# An antibody Fv against a flagellar FlbD family protein

A proline sits between a threonine and an aspartate in a loop of the target, a flagellar FlbD family protein from Actinomycetota. This loop, the neighboring strands and nearby loop residues form the site for an antibody Fv.

Target sequence: MIMLTRLSGQAFALNSDLIERAEATPDTVVTLVDGTKHVVSESVAEVAQRVKSFRASVLALATDFEADQGGVPSLRLLPSDPAGN

Starting design: VH: DVQLQESGPSLVKPSQTLSLTCSVTGDSVSRDLWSWIRKFPGNRLEYMGYVFDEETLYYNPSLKSRISITRDTSKNQYYLDLNSVTTEDTATYYCANNPFEYWGQGTLVTVSA VL: DIVLTQSPATLSVTPGNSVSLSCRASQSIENGLHWYQQKSHESPRLLIKYASERMSGIPSRFSGSGSGTDFTLSINSVETEDFGMYFCQQAKSSPLTFGGGTKLEIK

A model of the two together, with the target as the first chain:
């Protein structure tokens, strides 16, 4: 889940795995894989950065689980993009 | 297929309000952002604004005090109201989604006394 | 406002030859540039979005390139159906703005 902000200022959480694309028009429109649209106050770059940061945090947590189970830590950086594919 | 069709008067007097309707078929007006764009004589295009819902809309600052873009989901239509028109508002008006993949055919509106 | 300057204003070409149309932005718009075609008495048609992404149904002879401030629409082997106006449009910054257009006409 990533936190985004409506133009009204209301915060909401979005499952970033459902993002198909984000576009500036000039407001940022986040389009989900089912065609649902959200207009947000964050820039396209900010949306992309938040998706990237979320995926990085998931990888860091996965590495912690492997270390706790006595495995050799292995970190694989997952690709990220603005659409959250 | 998404189709858009403009309708409204072709002649408006100065100082009146220009009111246009865009009828949308093939998609729900509630599911996208809907824009108005105009083309002046001499091929200059101007983006006017969009509507998504009551709280989510944008107006070009050059028009902000005069423009209103609204929608009616029960009729699957959205509307342009441009107040206090002058002869400089004479243009071909287009409705389009956002970003502008689907366009209406355009309607010429002449502002003349 | 971001100004888009299209050049040339008019481009005369014999069908079968290739052409390039230029669009320059007054400041960086990254890849936020779209290209439209408009023929007489028709509405604009989106050809290329985000500088280089050709829309579905657009012939492969159309291609877009560039980033930042300098953008090009290329048409390989121009066909008679390609004549008309071409506009660029930036989608980076409010308000959205269009270039003044390039008229592609038969030589």
């Amino acid at each position: 889940m990533i936190m985004l902000t409506r133009l009204s200022g209301q915060a909401f959480a979005l499952n970033s795995d459902l993002i198909e694309r984000a576009e500036a028009t000039p407001d940022t429109v986040v389009t989900l894989v089912d065609g649902t649209k959200h207009v947000v106050s964050e820039s396209v770059a900010e949306v992309a950065q938040r998706v990237k940061s979320f995926r990085a945090s998931v990888l860091a947590l996965a590495t912690d689980f492997e270390a706790d189970q006595g495995g050799v830590p292995s970190l694989r950086l997952l690709p990220s993009d603005p659409a959250g594919n | 297929d998404v189709q858009l069709q403009e309708s409204g008067p072709s002649l408006v007097k100065p100082s009146q309000t220009l009111s246009l309707t865009c009828s949308v078929t093939g998609d729900s007006v509630s599911r996208d952002l809907w824009s108005w764009i105009r083309k002046f004589p001499g091929n200059r295009l101007e983006y006017m604004g969009y509507v998504f819902d009551e709280e989510t809309l944008y107006y070009n600052p050059s028009l902000k005090s005069r423009i209103s873009i609204t929608r009616d989901t029960s009729k699957n239509q959205y509307y342009l109201d441009l107040n206090s028109v002058t002869t400089e508002d004479t243009a071909t008006y287009y409705c389009a989604n956002n970003p502008f993949e689907y366009w209406g055919q355009g309607t010429l509106v002449t502002v003349s006394a | 406002d971001i100004v888009l300057t299209q050049s040339p204003a008019t481009l005369s070409v014999t069908p079968g030859n290739s052409v390039s149309l230029s669009c320059r932005a007054s400041q960086s718009i990254e890849n936020g540039l779209h290209w439209y075609q408009q023929k007489s008495h028709e509405s604009p048609r989106l050809l290329i979005k985000y500088a280089s992404e050709r829309m579905s149904g657009i012939p492969s002879r159309f291609s877009g390139s560039g980033s930042g401030t300098d953008f090009t629409l290329s048409i390989n082997s121009v066909e008679t159906e390609d004549f008309g106006m071409y506009f660029c449009q930036q989608a980076k910054s409010s308000p959205l703005t269009f270039g003044g257009g390039t008229k592609l006409e038969i030589k």

Every structure and every effect on binding here is a computed prediction, and none is measured. Numbering runs sequentially along each chain, without an antibody numbering scheme. Binder residues are labeled heavy-chain or light-chain, and unlabeled residues belong to the target. Each candidate is built on and compared with the template, the best design so far.

In the starting model, heavy-chain Asp32, Leu33, Phe52 and Thr56 cover a patch formed by Leu7, Val29, Lys37 and Val39. At the proline loop, heavy-chain Asn98 meets Thr25, light-chain Leu96 rests on Pro26, and heavy-chain Tyr50 hydrogen-bonds to Asp27. Light-chain Lys49 and Tyr50 face Glu23.

## The Lys37 strand and the proline loop

Relative to the template, heavy-chain Arg31 to Lys with heavy-chain Asn98 to Ser is predicted to disfavor complex formation. The CDR-H1 arginine grazes Asp34, Gly35 and Lys37, whereas lysine brushes only Lys37. In CDR-H3, serine loses the asparagine's packing on Thr25. Both replacements are shorter and may fall short of the surface, but their effects cannot be separated. The starting design remains the template.

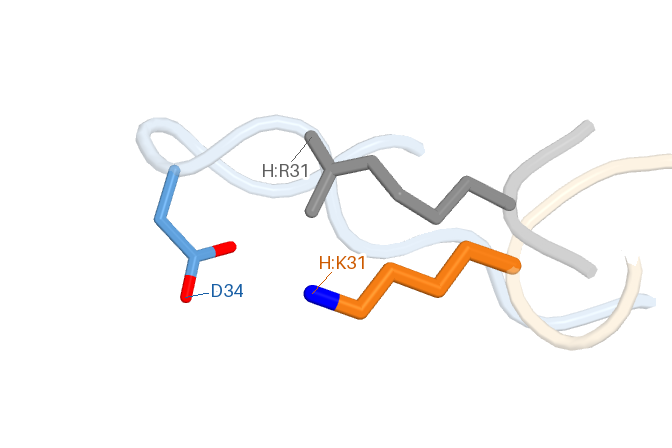
Heavy-chain Arg31 to Lys near target Asp34, with the old side chain in gray, the new one in orange and target residues in blue. Each close-up shows one of several predicted models, with close polar atoms joined by dashes; some don't hold up in repeat predictions, and the text doesn't count them.

The candidate with heavy-chain Leu33 to Ile and light-chain Ser94 to Trp is expected to bind more strongly than the template. The CDR-H1 isoleucine keeps Val29 and Val39 and adds Lys37. In CDR-L3, where serine only skims Pro26, tryptophan packs on Pro26 and Asp27 and hydrogen-bonds to the aspartate. An indole plausibly suits this loop because it offers both a flat face for proline and a hydrogen-bond donor.

Elsewhere, heavy-chain Arg31 gains a salt bridge to Asp34 and a backbone hydrogen bond with Lys37, and heavy-chain Asp32 forms a salt bridge to Lys37. Heavy-chain Asn98 and light-chain Leu96 loosen from the proline loop. Neither substitution can take sole credit, and both enter the template.

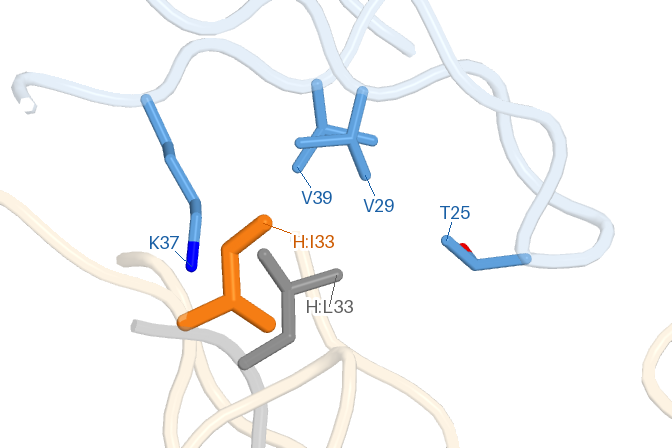
Heavy-chain Leu33 to Ile, with target Thr25, Val29, Lys37 and Val39.

In the model, light-chain Leu96 to Ile makes the binder stickier toward the target. This CDR-L3 leucine now only brushes Thr25 and Pro26, while isoleucine packs against Pro26. The two side chains are isomers, so the benefit probably comes from shape, with branching nearer the backbone fitting the proline ring better. The isoleucine is carried forward.

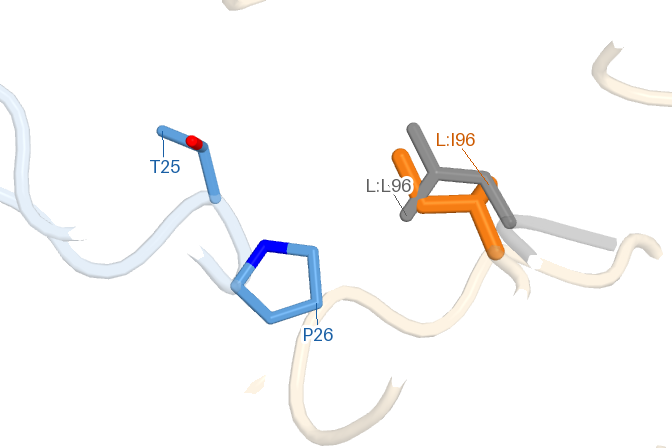
Light-chain Leu96 to Ile beside target Thr25 and Pro26.

## Asp27, Glu23 and the valine patch

What heavy-chain Tyr50 to Arg and light-chain Ile96 to Leu do to predicted binding is weaken it. The CDR-H2 tyrosine packs on and hydrogen-bonds to Asp27, and arginine replaces this with a salt bridge. The leucine again loses its seat on Pro26, and light-chain Trp94 loses its hydrogen bond to Asp27. Heavy-chain contacts appear at Thr36 and Ser8, but light-chain Glu53 comes close to the like-charged Glu23. Undoing the previous gain is a likely contributor, and the template stands.

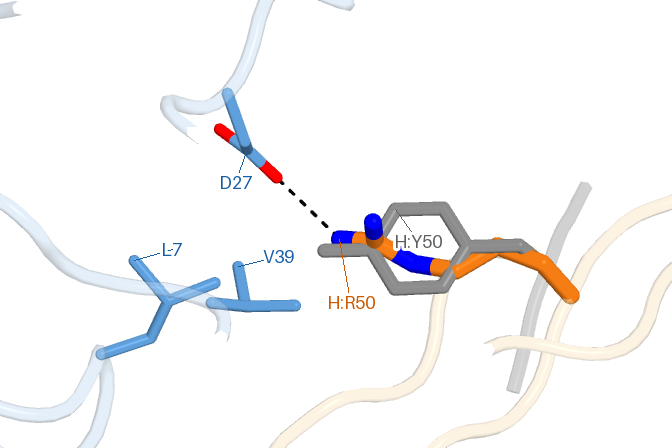
Heavy-chain Tyr50 to Arg, with target Leu7, Asp27 and Val39.

The computed binding call for heavy-chain Asp32 to Thr with light-chain Tyr50 to Pro is a loss. Threonine still packs on Lys37 but has no charge to sustain the salt bridge. The CDR-L2 tyrosine packs on Glu23 and Ala24 and hydrogen-bonds to the Ala24 backbone, whereas proline holds no lasting contact. Either loss could explain the result, and neither substitution is kept.

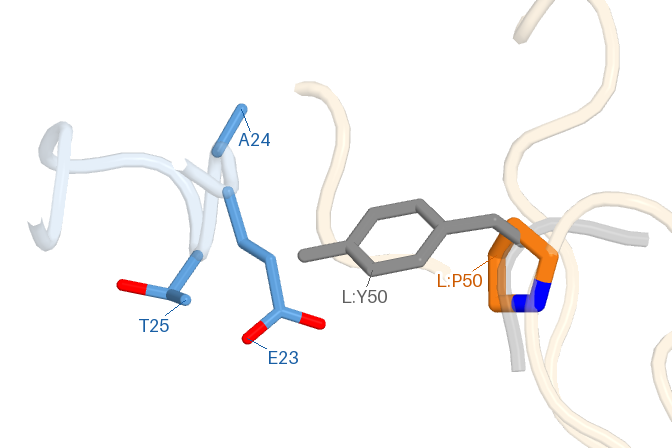
Light-chain Tyr50 to Pro, with target Glu23, Ala24 and Thr25.

Against the template, heavy-chain Ile33 to Arg with heavy-chain Asn97 to Pro seems to disfavor the modelled complex. Arginine keeps Val39 and hydrogen-bonds to Thr25, but gives up the isoleucine's packing on Val29 and Lys37. The CDR-H3 proline loses the asparagine's faint touch on Lys37. The salt bridge from heavy-chain Asp32 also disappears, as does the packing of light-chain Ala91 on Thr25. A positive charge may sit poorly beside valines and a lysine, or proline may distort its loop. The pair is dropped.

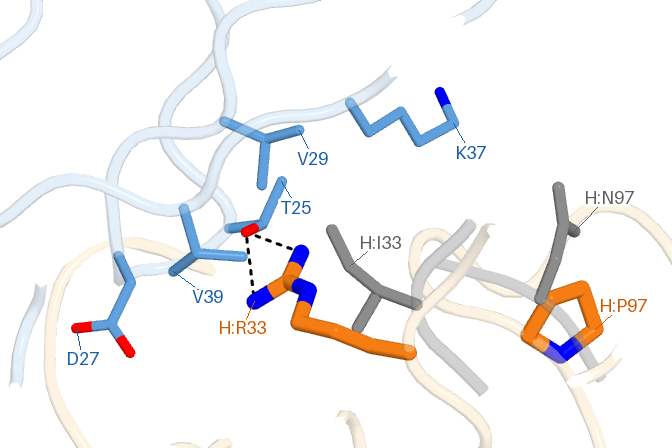
Heavy-chain Ile33 to Arg and Asn97 to Pro, with target Thr25, Asp27, Val29, Lys37 and Val39.

The candidate with heavy-chain Tyr50 to Arg alone is expected to bind on par with the template. A salt bridge to Asp27 again replaces the tyrosine's hydrogen bond and packing, and heavy-chain Thr56 slips off Leu7. The exchange appears roughly even, which points to light-chain Ile96 to Leu as the likelier cause of the earlier paired loss. The template keeps tyrosine.

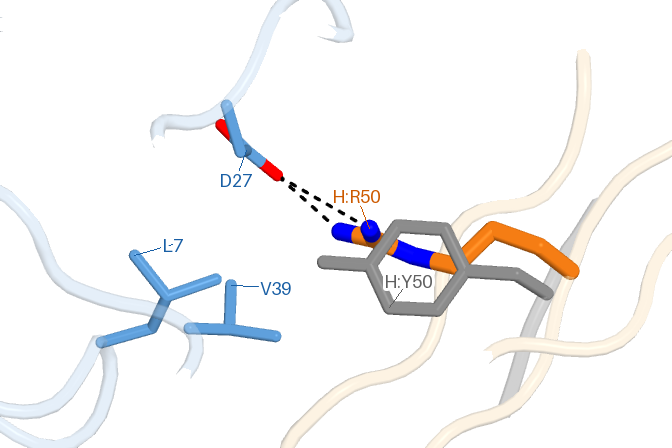
Heavy-chain Tyr50 to Arg as a single substitution, with target Leu7, Asp27 and Val39.

## Thr25 and the binder's CDR2 tyrosines

As modelled, heavy-chain Ile33 to Val with heavy-chain Asn98 to His renders the binder stickier. The smaller valine keeps Lys37 but lets go of Val29 and Val39. Where asparagine only grazes Thr25 and Lys37, histidine packs on and hydrogen-bonds to Thr25, and its backbone hydrogen-bonds to Lys37. A polar ring suits threonine, which presents both a methyl and a hydroxyl. The contacts suggest histidine as the source of the gain, though this candidate does not isolate it. Both substitutions join the template.

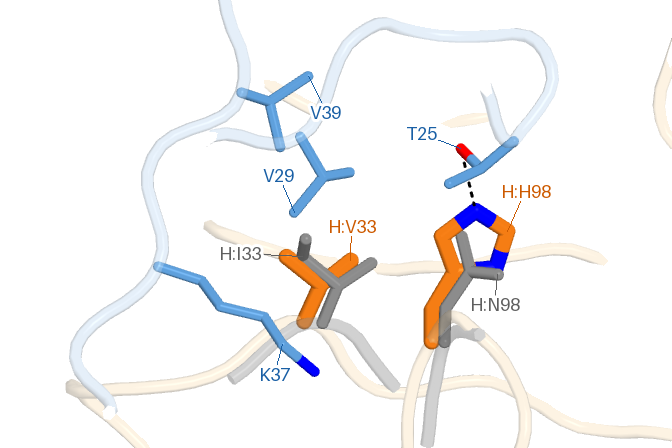
Heavy-chain Ile33 to Val and Asn98 to His, with target Thr25, Val29, Lys37 and Val39.

What heavy-chain Tyr50 to Trp and light-chain Tyr50 to Ser do to predicted binding is weaken it sharply. Tryptophan leaves Asp27 and packs on Leu7. Serine keeps neither the packing on Glu23 nor the hydrogen bond to the Ala24 backbone. Heavy-chain Arg31, Glu55 and Thr56 lose contacts with Thr36, Ser8 and Val39 respectively, though heavy-chain His98 gains a hydrogen bond to the Thr25 backbone. Removing polar anchors on both sides of the proline loop probably unsettles the wider interface. Both tyrosines stay.

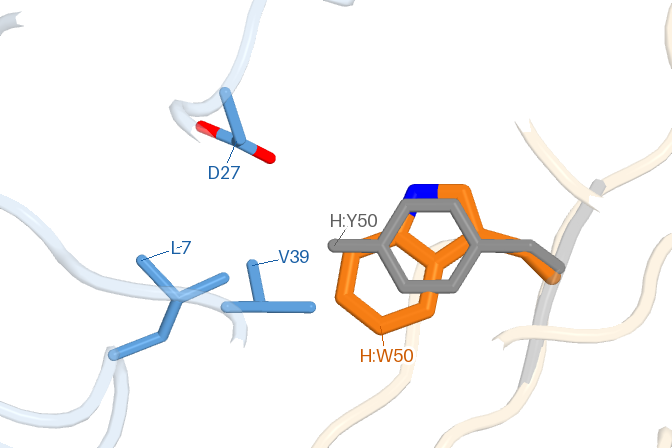
Heavy-chain Tyr50 to Trp, with target Leu7, Asp27 and Val39.

## The binder loops around Pro26, Leu7 and Val39

The computed binding call for light-chain Asn31 to Ser is no change. Neither side chain at this CDR-L1 position holds a contact with the target. Elsewhere, heavy-chain Val33 picks up Val39 and heavy-chain His98 loses its backbone hydrogen bond to Lys37. The substitution is not adopted.

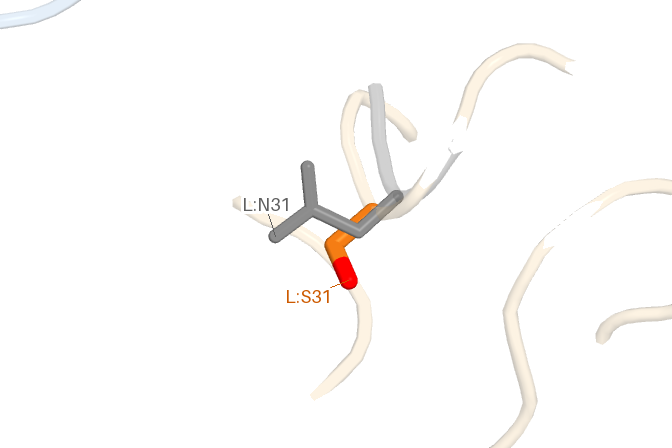
Light-chain Asn31 to Ser, with no target residue near enough to draw.

Relative to the template, heavy-chain Ser30 to Thr with light-chain Ser93 to Glu is predicted to leave complex formation unaffected. The CDR-H1 position stays off the target, and the CDR-L3 glutamate skims Pro26 just as serine does, with no evident partner for its charge. Heavy-chain Val33 again reaches Val39 without apparent benefit. The template is unchanged.

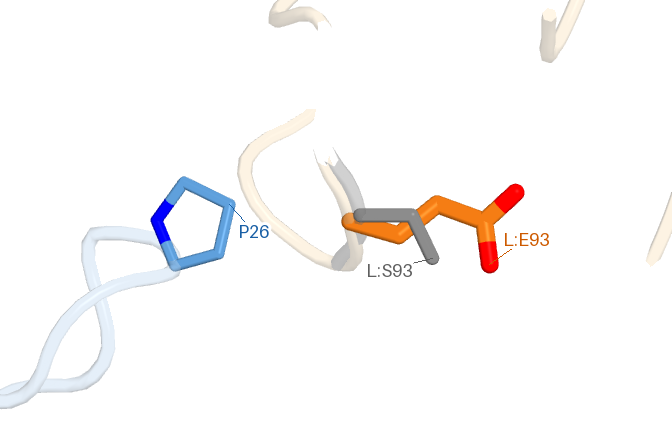
Light-chain Ser93 to Glu beside target Pro26.

The candidate with light-chain Ile29 to Val and light-chain Met55 to Ala is expected to bind about as well as the template. Neither position, in CDR-L1 and CDR-L2 respectively, engages the target before or after. Light-chain Tyr50 moves its hydrogen bond from the Ala24 backbone to Glu23. Light-chain Lys49, in the framework, loses its salt bridge to Glu23 but also escapes the like charge of Arg21. These shifts may cancel, and the pair is not kept.

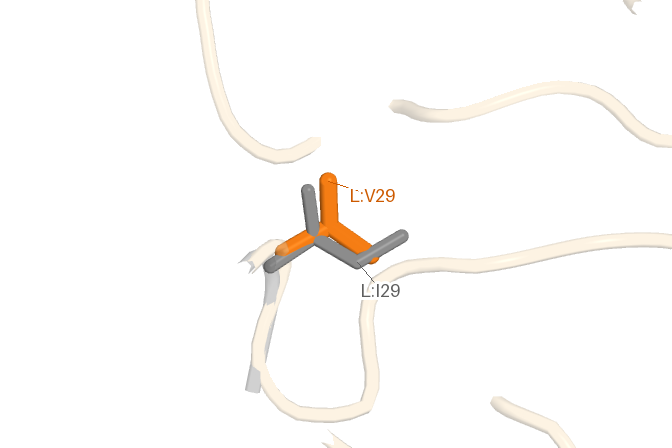
Light-chain Ile29 to Val, with no target residue near enough to draw.

In the model, heavy-chain Thr56 to Trp with light-chain Ala91 to Ile makes the binder far less sticky. The CDR-H2 threonine spans Leu7 and Val39, while tryptophan keeps only Leu7. The CDR-L3 isoleucine packs on Thr25, as alanine does. Heavy-chain Tyr50 loses its packing on Asp27 and heavy-chain Glu55 leaves Ser8, although heavy-chain Phe52 reaches His38 and heavy-chain His98 bonds to the Thr25 backbone. Extra bulk at one or both positions may displace the binder, but the contacts do not fully explain so large a drop. The smaller residues stay.

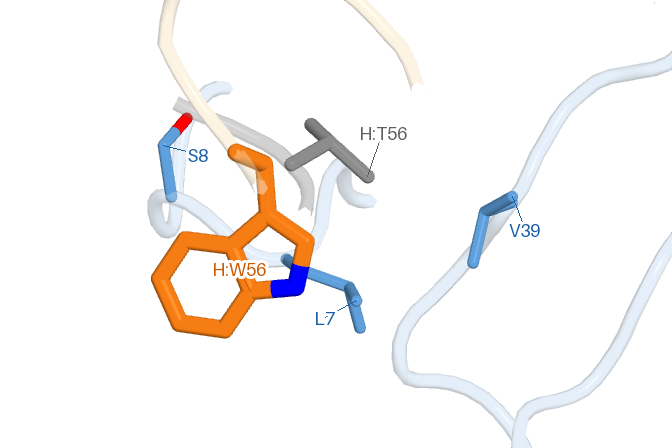
Heavy-chain Thr56 to Trp, with target Leu7, Ser8 and Val39.

What heavy-chain Val33 to Ile and light-chain Ser93 to Glu do to predicted binding is leave it about as it is. Isoleucine regains Val29 and Val39 alongside Lys37, glutamate only brushes Pro26, and heavy-chain Tyr50 loses its packing on Asp27. The broader coverage of the valines brings no net gain, so the template keeps its residues.

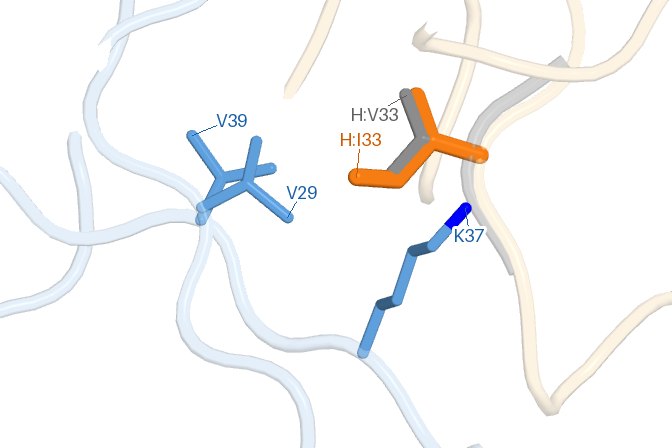
Heavy-chain Val33 to Ile, with target Val29, Lys37 and Val39.

The computed binding call for light-chain Ser93 to Glu alone is no change. Both side chains merely graze Pro26, and serine stays. This suggests that valine and isoleucine are about equivalent at heavy-chain position 33, which in turn supports heavy-chain His98 as the source of the earlier gain.

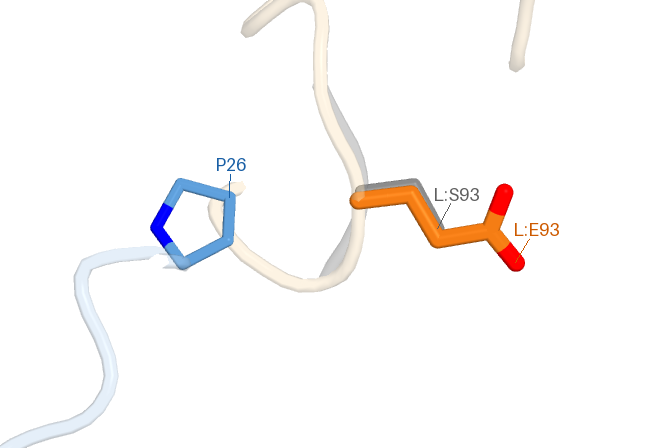
Light-chain Ser93 to Glu as a single substitution, beside target Pro26.

Against the template, heavy-chain Val29 to Ile seems to leave the modelled complex about as favorable as before. This CDR-H1 position has no lasting target contact with either side chain, so the extra carbon presumably has nothing to offer the interface. It is not adopted.

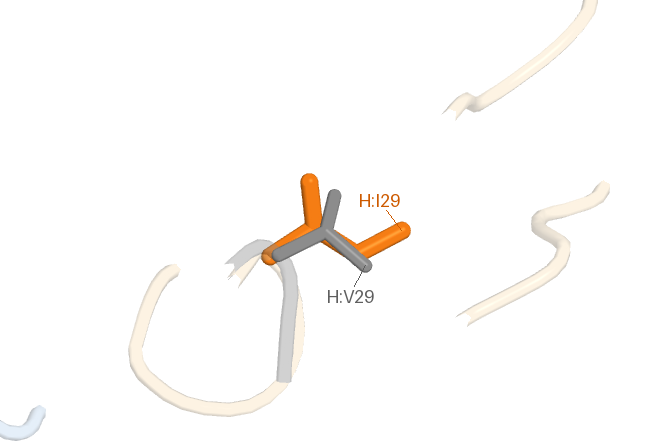
Heavy-chain Val29 to Ile, with no target residue near enough to draw.

## The interface as a whole

The best design carries heavy-chain Leu33 to Val and Asn98 to His, with light-chain Ser94 to Trp and Leu96 to Ile. It is predicted to bind far better than the starting design, with moderate confidence in the modelled interface.

Final design: VH: DVQLQESGPSLVKPSQTLSLTCSVTGDSVSRDVWSWIRKFPGNRLEYMGYVFDEETLYYNPSLKSRISITRDTSKNQYYLDLNSVTTEDTATYYCANHPFEYWGQGTLVTVSA VL: DIVLTQSPATLSVTPGNSVSLSCRASQSIENGLHWYQQKSHESPRLLIKYASERMSGIPSRFSGSGSGTDFTLSINSVETEDFGMYFCQQAKSWPITFGGGTKLEIK

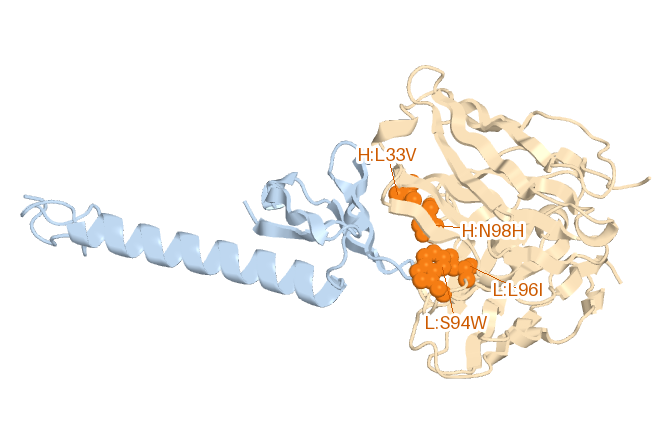
The whole final complex, with the target in pale blue, the binder in pale orange and the side chains that differ from the start as orange spheres.

The predictions favor a close fit around Thr25, Pro26 and Asp27. Thr25 suits a polar ring such as heavy-chain His98. Pro26 suits light-chain Ile96 over leucine, together with light-chain Trp94, which also reaches Asp27. At heavy-chain position 50, Asp27 is served about equally by tyrosine or arginine.

On the flanks, the favored designs keep heavy-chain Arg31 against Asp34 and the Lys37 backbone, heavy-chain Asp32 paired with Lys37, and light-chain Tyr50 on Glu23 and Ala24. A branched hydrophobic residue fits heavy-chain position 33, while heavy-chain Phe52 covers Val39 and heavy-chain Thr56 spans Leu7 and Val39.

The predictions argue against shortening heavy-chain Arg31 or residue 98, neutralizing heavy-chain Asp32, or removing the ring of light-chain Tyr50. They also discourage arginine at heavy-chain 33, proline at heavy-chain 97, tryptophan at heavy-chain 50 or 56, and added bulk at light-chain 91. Each of these warnings comes from a paired substitution, so individual blame is uncertain. The substitutions tried at heavy-chain 29 and 30 and light-chain 29, 31, 55 and 93 offer no predicted advantage.